Student: The site on this target, a bacterial cyclic nucleotide-binding domain-containing protein, has a proline set among hydrophobic helical residues, with glutamates nearby. A 79-residue minibinder lies across it.

The target: MTPSEKIFSLKGILPFNRLRDSELILIAEITKYRSYAPGEKITSAGRILPKLYITIDGELTAEGPENGEKFPVPQVFGVESLLMDHPIIHSLSASEPGGANCLLINKGHFFTIMYECPELVIGFAETINYSPRIFFQILE

The starting binder: GRDRMERVNAAVEELIGMLEHDPLSDRSMKVIIALAVFWLDRLAEDLEEAGDPSLAGIEAARNRLAERVQAIIDDFEAR

Predicted complex (target, then binder):
């Protein structure tokens, strides 16, 4: 995926749509593109999520450990786990039948971009405020 | 630089405004507080290591956040 394609995709995604072009260039440089096949497992429940997941096409699914309840995952996912080193309570996989295409940010780069792009912190706070479901054990 | 610190201060004030005025669940509030604290602590650590004079501004921002968070906690406990 070219840097220009990454920048175009990011401009449509909260919180990255808050960024200037120079900042989007930085984000494009640190992100890794990954395509997940339908049903491909990404991580197991009880693990600390190692990356921020930005879904640019398709969908990720979370599945609960007890009753098998499944949820679509927000387009930007992993902020809470990366911030607090807390395990997720759901397993994560690419949805069926379409799979998912993602931009991935490792933990070190995640903190770097918040330092370089203070507006992202506000944007992440906004996405947390409107998150419909709890995917993490934060107060354990 | 100076442009960076102005942006940091603006972000801190906006986060404080969210914590004080937005209709937040207890969970959302705790996560947003954690976001702000980890962000400012990491920024302070990096500035301290670099010997950057902007550290004082970040420490002031941390203190403002801490005061407003404590006031929010006190208000909840009074209910």
């Amino acid at each position: 995926m070219t840097p220009s394609e990454k920048i175009f995709s990011l401009k449509g995604i909260l919180p990255f749509n808050r960024l200037r072009d120079s900042e989007l260039i930085l984000i494009a440089e640190i992100t890794k593109y990954r395509s997940y096949a339908p049903g491909e497992k990404i991580t197991s429940a009880g693990r600390i999520l190692p990356k921020l997941y930005i879904t640019i096409d398709g969908e990720l699914t979370a599945e609960g450990p007890e009753n098998g309840e499944k949820f679509p995952v927000p387009q930007v996912f992993g902020v809470e786990s990366l911030l607090m080193d807390h395990p997720i309570i759901h397993s994560l996989s690419a949805s069926e039948p379409g799979g998912a295409n993602c931009l991935l940010i490792n933990k070190g780069h995640f903190f770097t971009i918040m330092y370089e792009c203070p507006e992202l912190v506000i944007g992440f706070a906004e996405t947390i405020n409107y998150s419909p479901r709890i995917f993490f054990q934060i107060l354990e | 630089g100076r442009d960076r610190m102005e942006r940091v201060n603006a972000a801190v004030e906006e986060l404080i405004g969210m914590l004080e005025h937005d209709p937040l669940s207890d969970r959302s509030m705790k996560v947003i507080i954690a976001l702000a604290v980890f962000w400012l602590d990491r920024l302070a650590e990096d500035l301290e290591e670099a010997g950057d004079p902007s550290l004082a501004g970040i420490e002031a921002a941390r203190n403002r956040l801490a005061e407003r968070v404590q006031a929010i906690i006190d208000d909840f406990e009074a209910r």

How do they meet?

Tutor: That proline is the target's P118, touched by the binder's R7, V8, A11 and W39. The binder's first two helices supply most of the contacts. Every structure and outcome here is computed, and none is measured. We compare each mutant with the template, the best design so far.

Student: What does E14Q+L15A do, in the binder's first helix?

Tutor: It is predicted to weaken binding sharply. In the template, E14 rests on the target's I122, close to the like-charged E126, while L15 grazes V121, I122 and A125. The mutant has no reliable placement. Losing leucine's bulk may outweigh any relief of repulsion, but the two changes can't be separated.

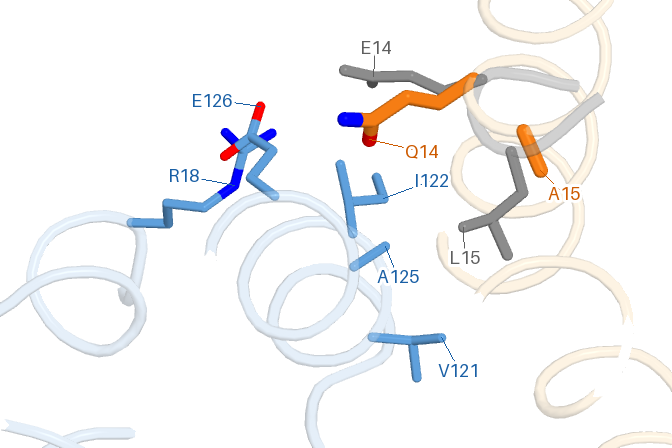
E14Q+L15A laid onto the earlier pose near target V121, I122, A125 and E126, with old side chains gray, new ones orange and target residues blue. In every panel, a dashed line is a polar contact in that particular model; the description keeps to bonds found in a majority of the models.

Student: And L35W, in the second helix?

Tutor: It ranks far worse. L35 sits in a hydrophobic pocket formed by the target's L83, V121, F124 and A125. With tryptophan, no convincing complex emerges, perhaps because the broad, rigid ring doesn't fit.

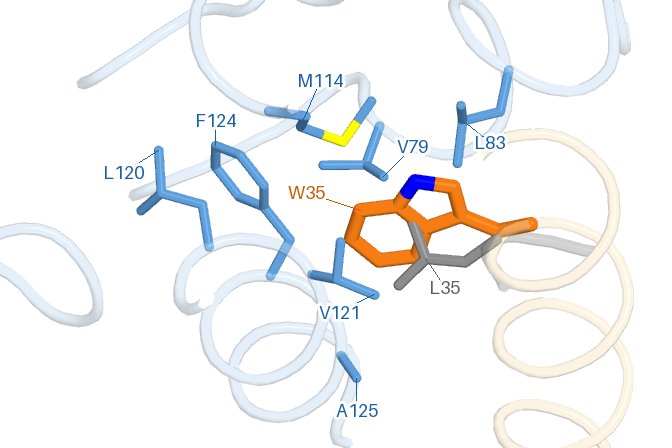
L35W with target L83, V121, F124 and A125.

Student: What about K30A, earlier in that helix?

Tutor: That mutant is much less likely to bind, by the model, and its position is uncertain. K30 lies against the target's L139. Lysine's long stem can cover a hydrophobic neighbor, though that contact seems too modest to explain such a drop.

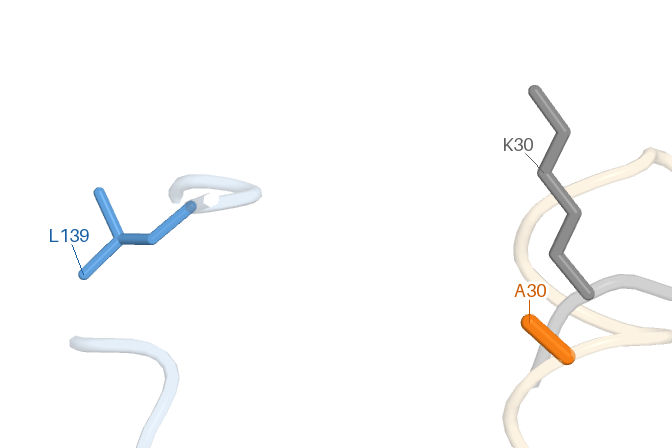
K30A beside target L139.

Student: How does V31G+I58V fare?

Tutor: The modelled interface improves, and this becomes the template. V31, in the second helix, touches the target's E80, I128 and I138; glycine only brushes L83, M84 and I128. The binder's L35 now reaches I128 and its R27 meets R133, while A34 leaves M84. Removing valine may let the helix settle differently. Position 58, in the third helix, has no lasting target contact either way, but neither change can take the credit alone.

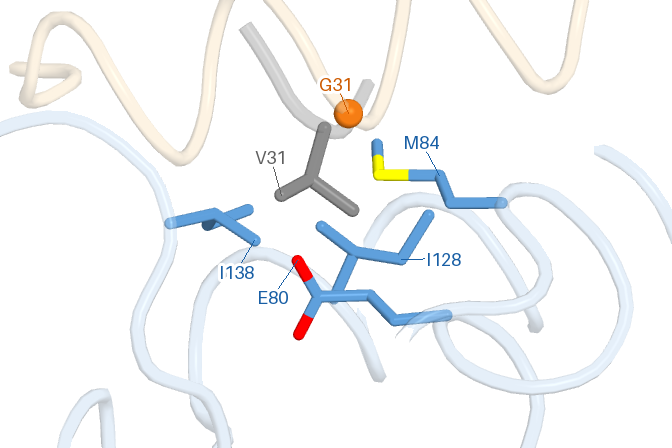
V31G with target E80, M84, I128 and I138.

Student: What does K30A do on this template?

Tutor: It ranks far worse here too. K30 now only skims the target's L139, and in the mutant the binder shifts, bringing A30 against F135. The lysine seems to matter, but the contacts don't show why.

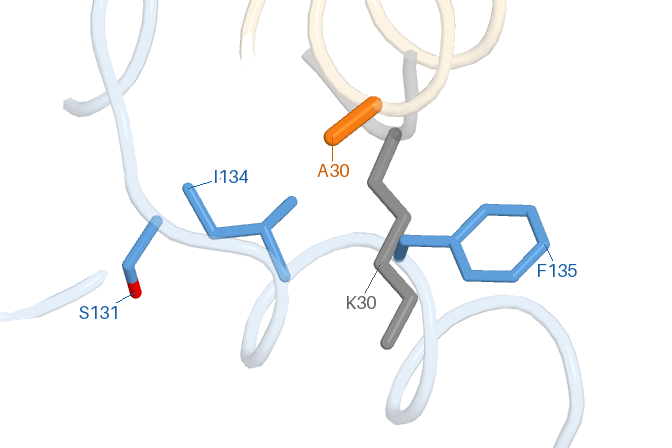
K30A, with the old binder laid onto the new pose, near target S131, I134 and F135.

Student: And R27E+F38L, both in the second helix?

Tutor: Predicted binding is about the same, so the template stays. R27 forms a salt bridge with the target's E80 but also lies against the positive R133; glutamate gives up both and touches P132. F38 contacts the target's L83 and F111, whereas leucine keeps only L83. Either both changes are mild or their effects cancel.

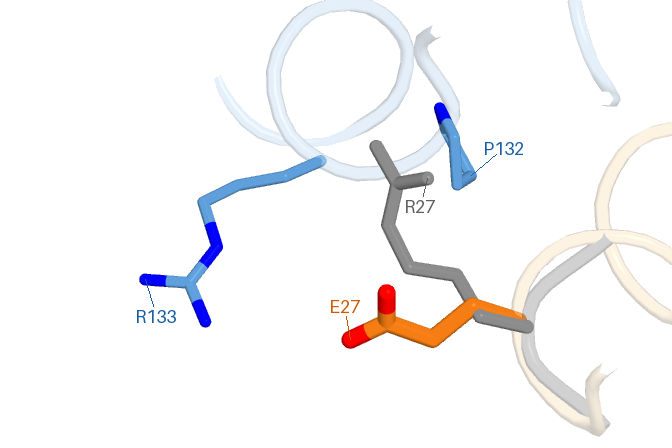
R27E, with the old binder laid onto the new pose, beside target P132 and R133.

Student: What about D75E?

Tutor: It ranks level with the template and isn't kept. This third-helix position makes no sustained contact with the target as either residue, and the charge is unchanged.

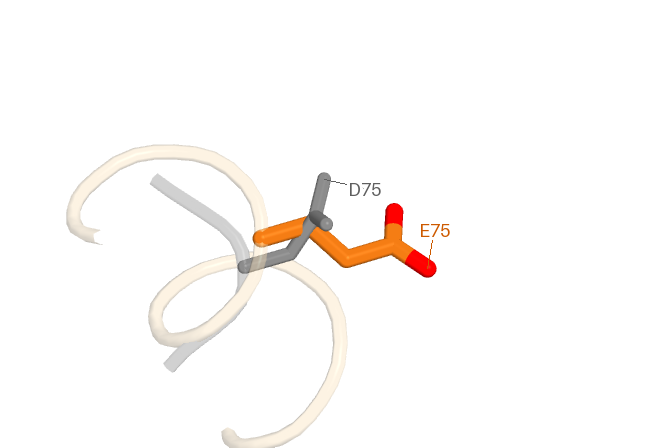
D75E, with no target residue close enough to be drawn.

Student: How about M18V?

Tutor: Binding is predicted to weaken greatly. M18, in the first helix, lies over the target's A125 and E126, and the valine mutant can't be placed with confidence. Valine is shorter, branches near the backbone and suits helices less well, so it may fail to cover that surface.

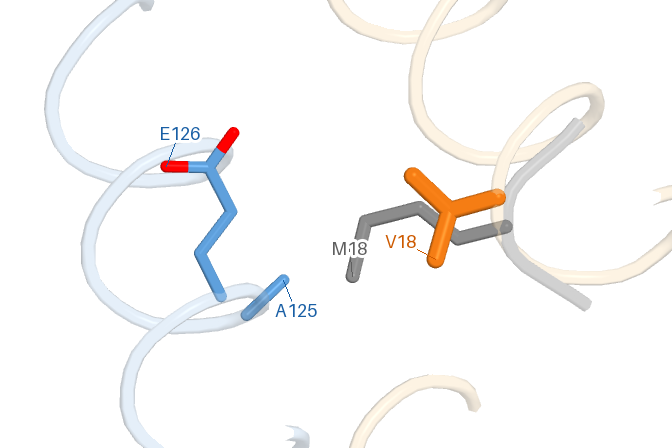
M18V with target A125 and E126.

Student: What happens with F38G?

Tutor: This mutant is more likely to bind, by the model, and becomes the template. The ring's contacts with the target's L83 and F111 shrink to a faint touch on F111. Meanwhile, the binder's A34 regains M84 and its R27 meets I134. Both E14 and M18 lose contact with the target's E126, which for E14 removes a like-charge pairing. The ring may have been hindering a better seating of the helices.

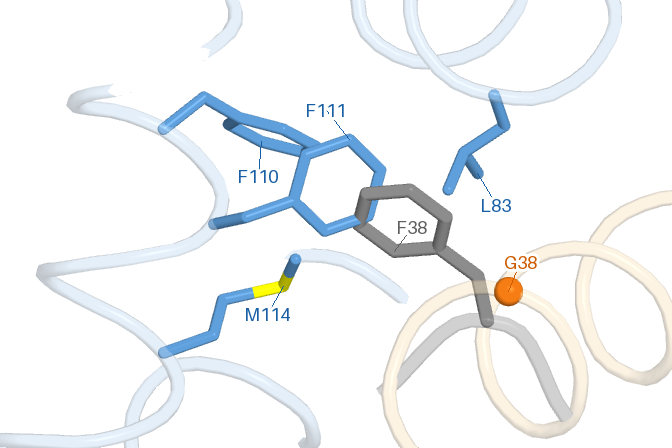
F38G with target L83, F110, F111 and M114.

Student: And L24I+I32L?

Tutor: The modelled interface deteriorates. L24, in the loop between the first two helices, just reaches the target's N129, and isoleucine loses that touch. In the second helix, L32 keeps I32's contact with A125 and adds N129, while the binder's M18 regains E126. These small shifts don't explain the decline or tell us which change causes it.

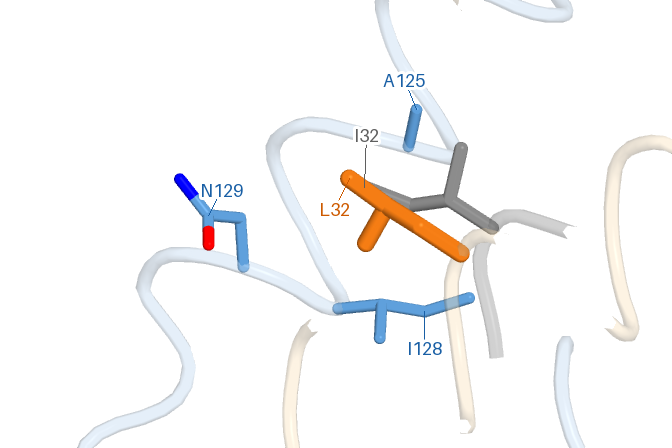
I32L with target A125, I128 and N129.

Student: What does R4W+L35M give?

Tutor: It ranks far below the template. R4, at the start of the first helix, contacts the target's Y115, E116 and P118, forming a salt bridge with E116. Tryptophan loses E116, though it hydrogen-bonds to Y115's backbone. M35 keeps leucine's pocket contacts and adds V79. Elsewhere, the binder's R7 gains a hydrogen bond to E116's backbone but loses its bridge to E23, and A11 leaves P118. The lost charge pairs are plausible causes, but methionine may contribute.

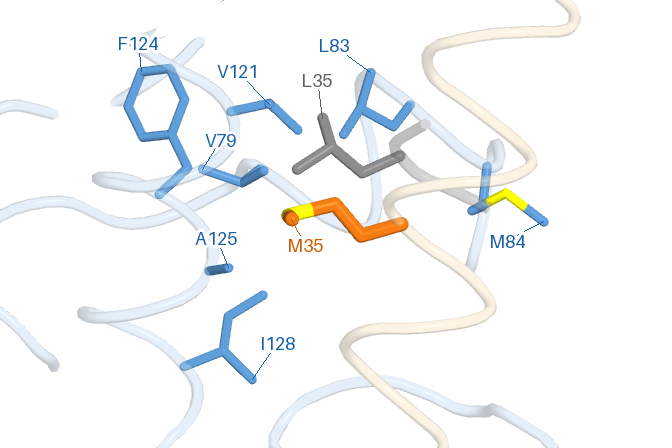
L35M with target V79, L83, V121, F124, A125 and I128.

Student: How about R7Y?

Tutor: By the model, binding becomes far less likely. R7, in the first helix, bridges to the target's E23 and E119 while resting on P118. The mutant finds no dependable arrangement. Tyrosine could cover a proline, but it has no positive charge to offer those glutamates.

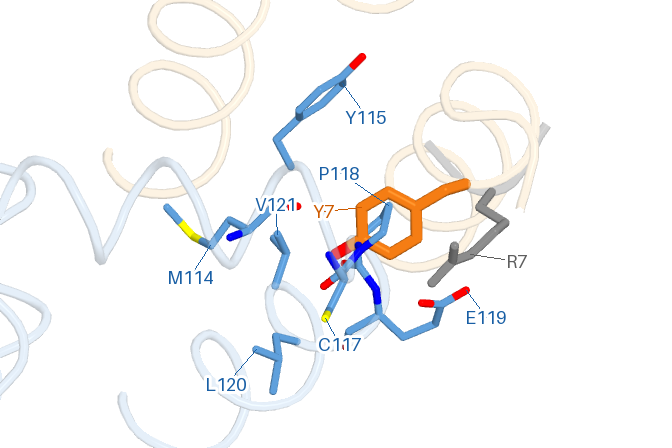
R7Y laid onto the earlier pose near target Y115, P118 and E119.

Student: And A11K+E14T, further along that helix?

Tutor: The pair is predicted to weaken binding severely, leaving no trustworthy complex. A11 fits against the target's P118 and I122, and E14 also touches I122. A long, charged lysine could crowd that hydrophobic spot, and threonine is a poorer helix former than glutamate. Either could be responsible.

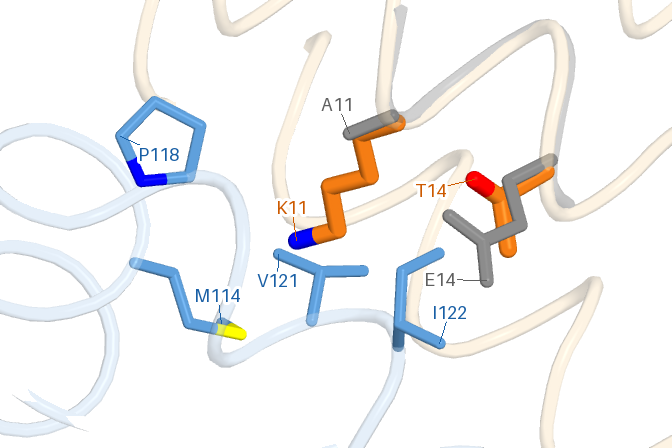
A11K+E14T laid onto the earlier pose near target P118, V121 and I122.

Student: What does L35W do now that the template has glycines at 31 and 38?

Tutor: The modelled interface again deteriorates sharply. Tryptophan keeps the target's L83 and V121, but trades F124, A125 and I128 for F111 and M114. The binder also loses R4's bridge to E116 and A11's contact with P118. The ring seems to turn away from leucine's pocket and unsettle the first helix.

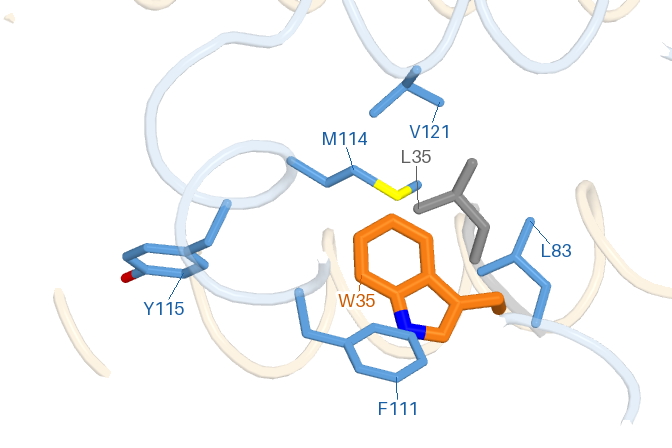
L35W, with the old binder laid onto the new pose, near target L83, F111, M114 and V121.

Student: And L35E?

Tutor: It ranks far worse, with no credible docking. Glutamate is close to leucine in size, but it would bury a charge among the target's L83, V121, F124, A125 and I128, which offer no compensating partner.

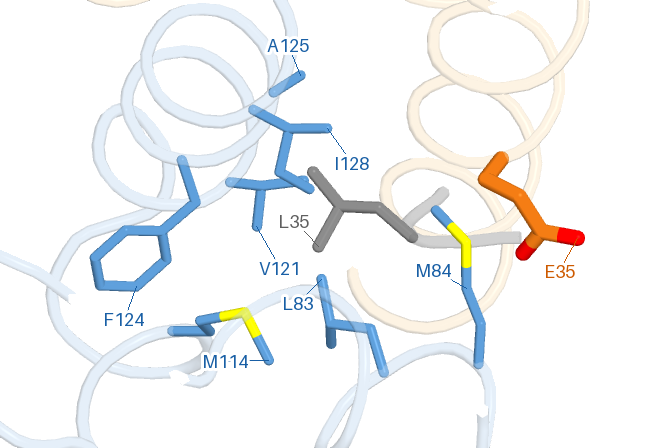
L35E with target L83, V121, F124, A125 and I128.

Student: What about R4L?

Tutor: The model makes it much less likely to bind. Leucine keeps the target's Y115 but loses P118 and the salt bridge to E116. The binder's R7 hydrogen-bonds to E116's backbone, and E14 is back near the like-charged E126. Because this change stands alone, it supports a role for R4's charge and reach, fitting the loss with R4W+L35M.

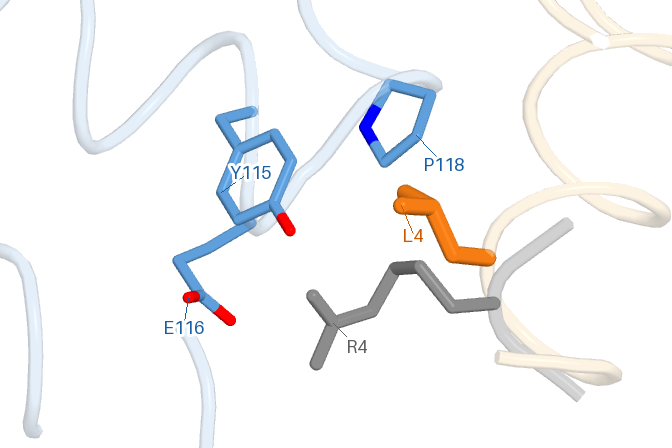
R4L with target Y115, E116 and P118.

Student: How does L35Y fare?

Tutor: It is predicted to weaken binding greatly. Tyrosine keeps leucine's contacts, adds the target's V79 and M114, and hydrogen-bonds to V121's backbone. The binder's I32 gains I128 and N129, but S28 loses its hydrogen bond to N129, and R4 fits less closely against E116. The larger ring may disturb the surrounding fit, so extra contacts need not help.

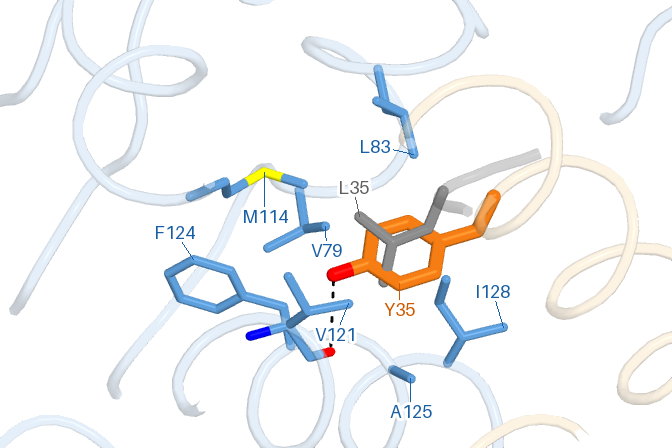
L35Y with target V79, L83, M114, V121, F124 and I128.

Student: Which design is best overall?

Tutor: The one carrying V31G+F38G+I58V. It ranks far better than the start, and its interface is predicted with confidence.

Its sequence: GRDRMERVNAAVEELIGMLEHDPLSDRSMKGIIALAVGWLDRLAEDLEEAGDPSLAGVEAARNRLAERVQAIIDDFEAR

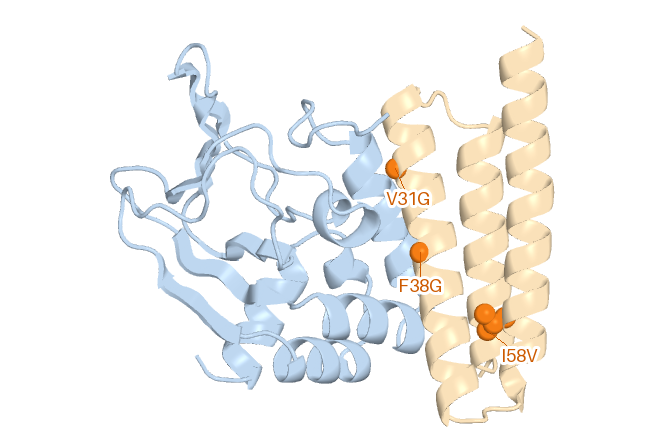
The final complex, target pale blue and binder pale orange, with side chains that differ from the start as orange spheres.

Student: So what does this target want from a binder?

Tutor: The predictions favor leucine at binder position 35, in the pocket formed by the target's L83, V121, F124, A125 and I128. Aromatic rings and a negative charge do badly there, as does methionine in a paired change. They also favor arginines at 4 and 7, facing the target's E116, E23 and E119, over the uncharged replacements tried. M18 is preferred to valine over the target's A125, and K30 to alanine, though the reason for K30 is unclear.

The binder's A11, E14 and L15 cover the surface around the target's I122, and are changed only in pairs, both unfavorable. Its W39 lies on M114, P118 and V121 and hydrogen-bonds to M114's backbone, but is untested.

Less bulk is favored at 38, and possibly at 31, where glycine arrives together with I58V. Overall, the model prefers a snug aliphatic center, positive side chains toward the acidic edge, and no oversized residue to disturb how the helices sit.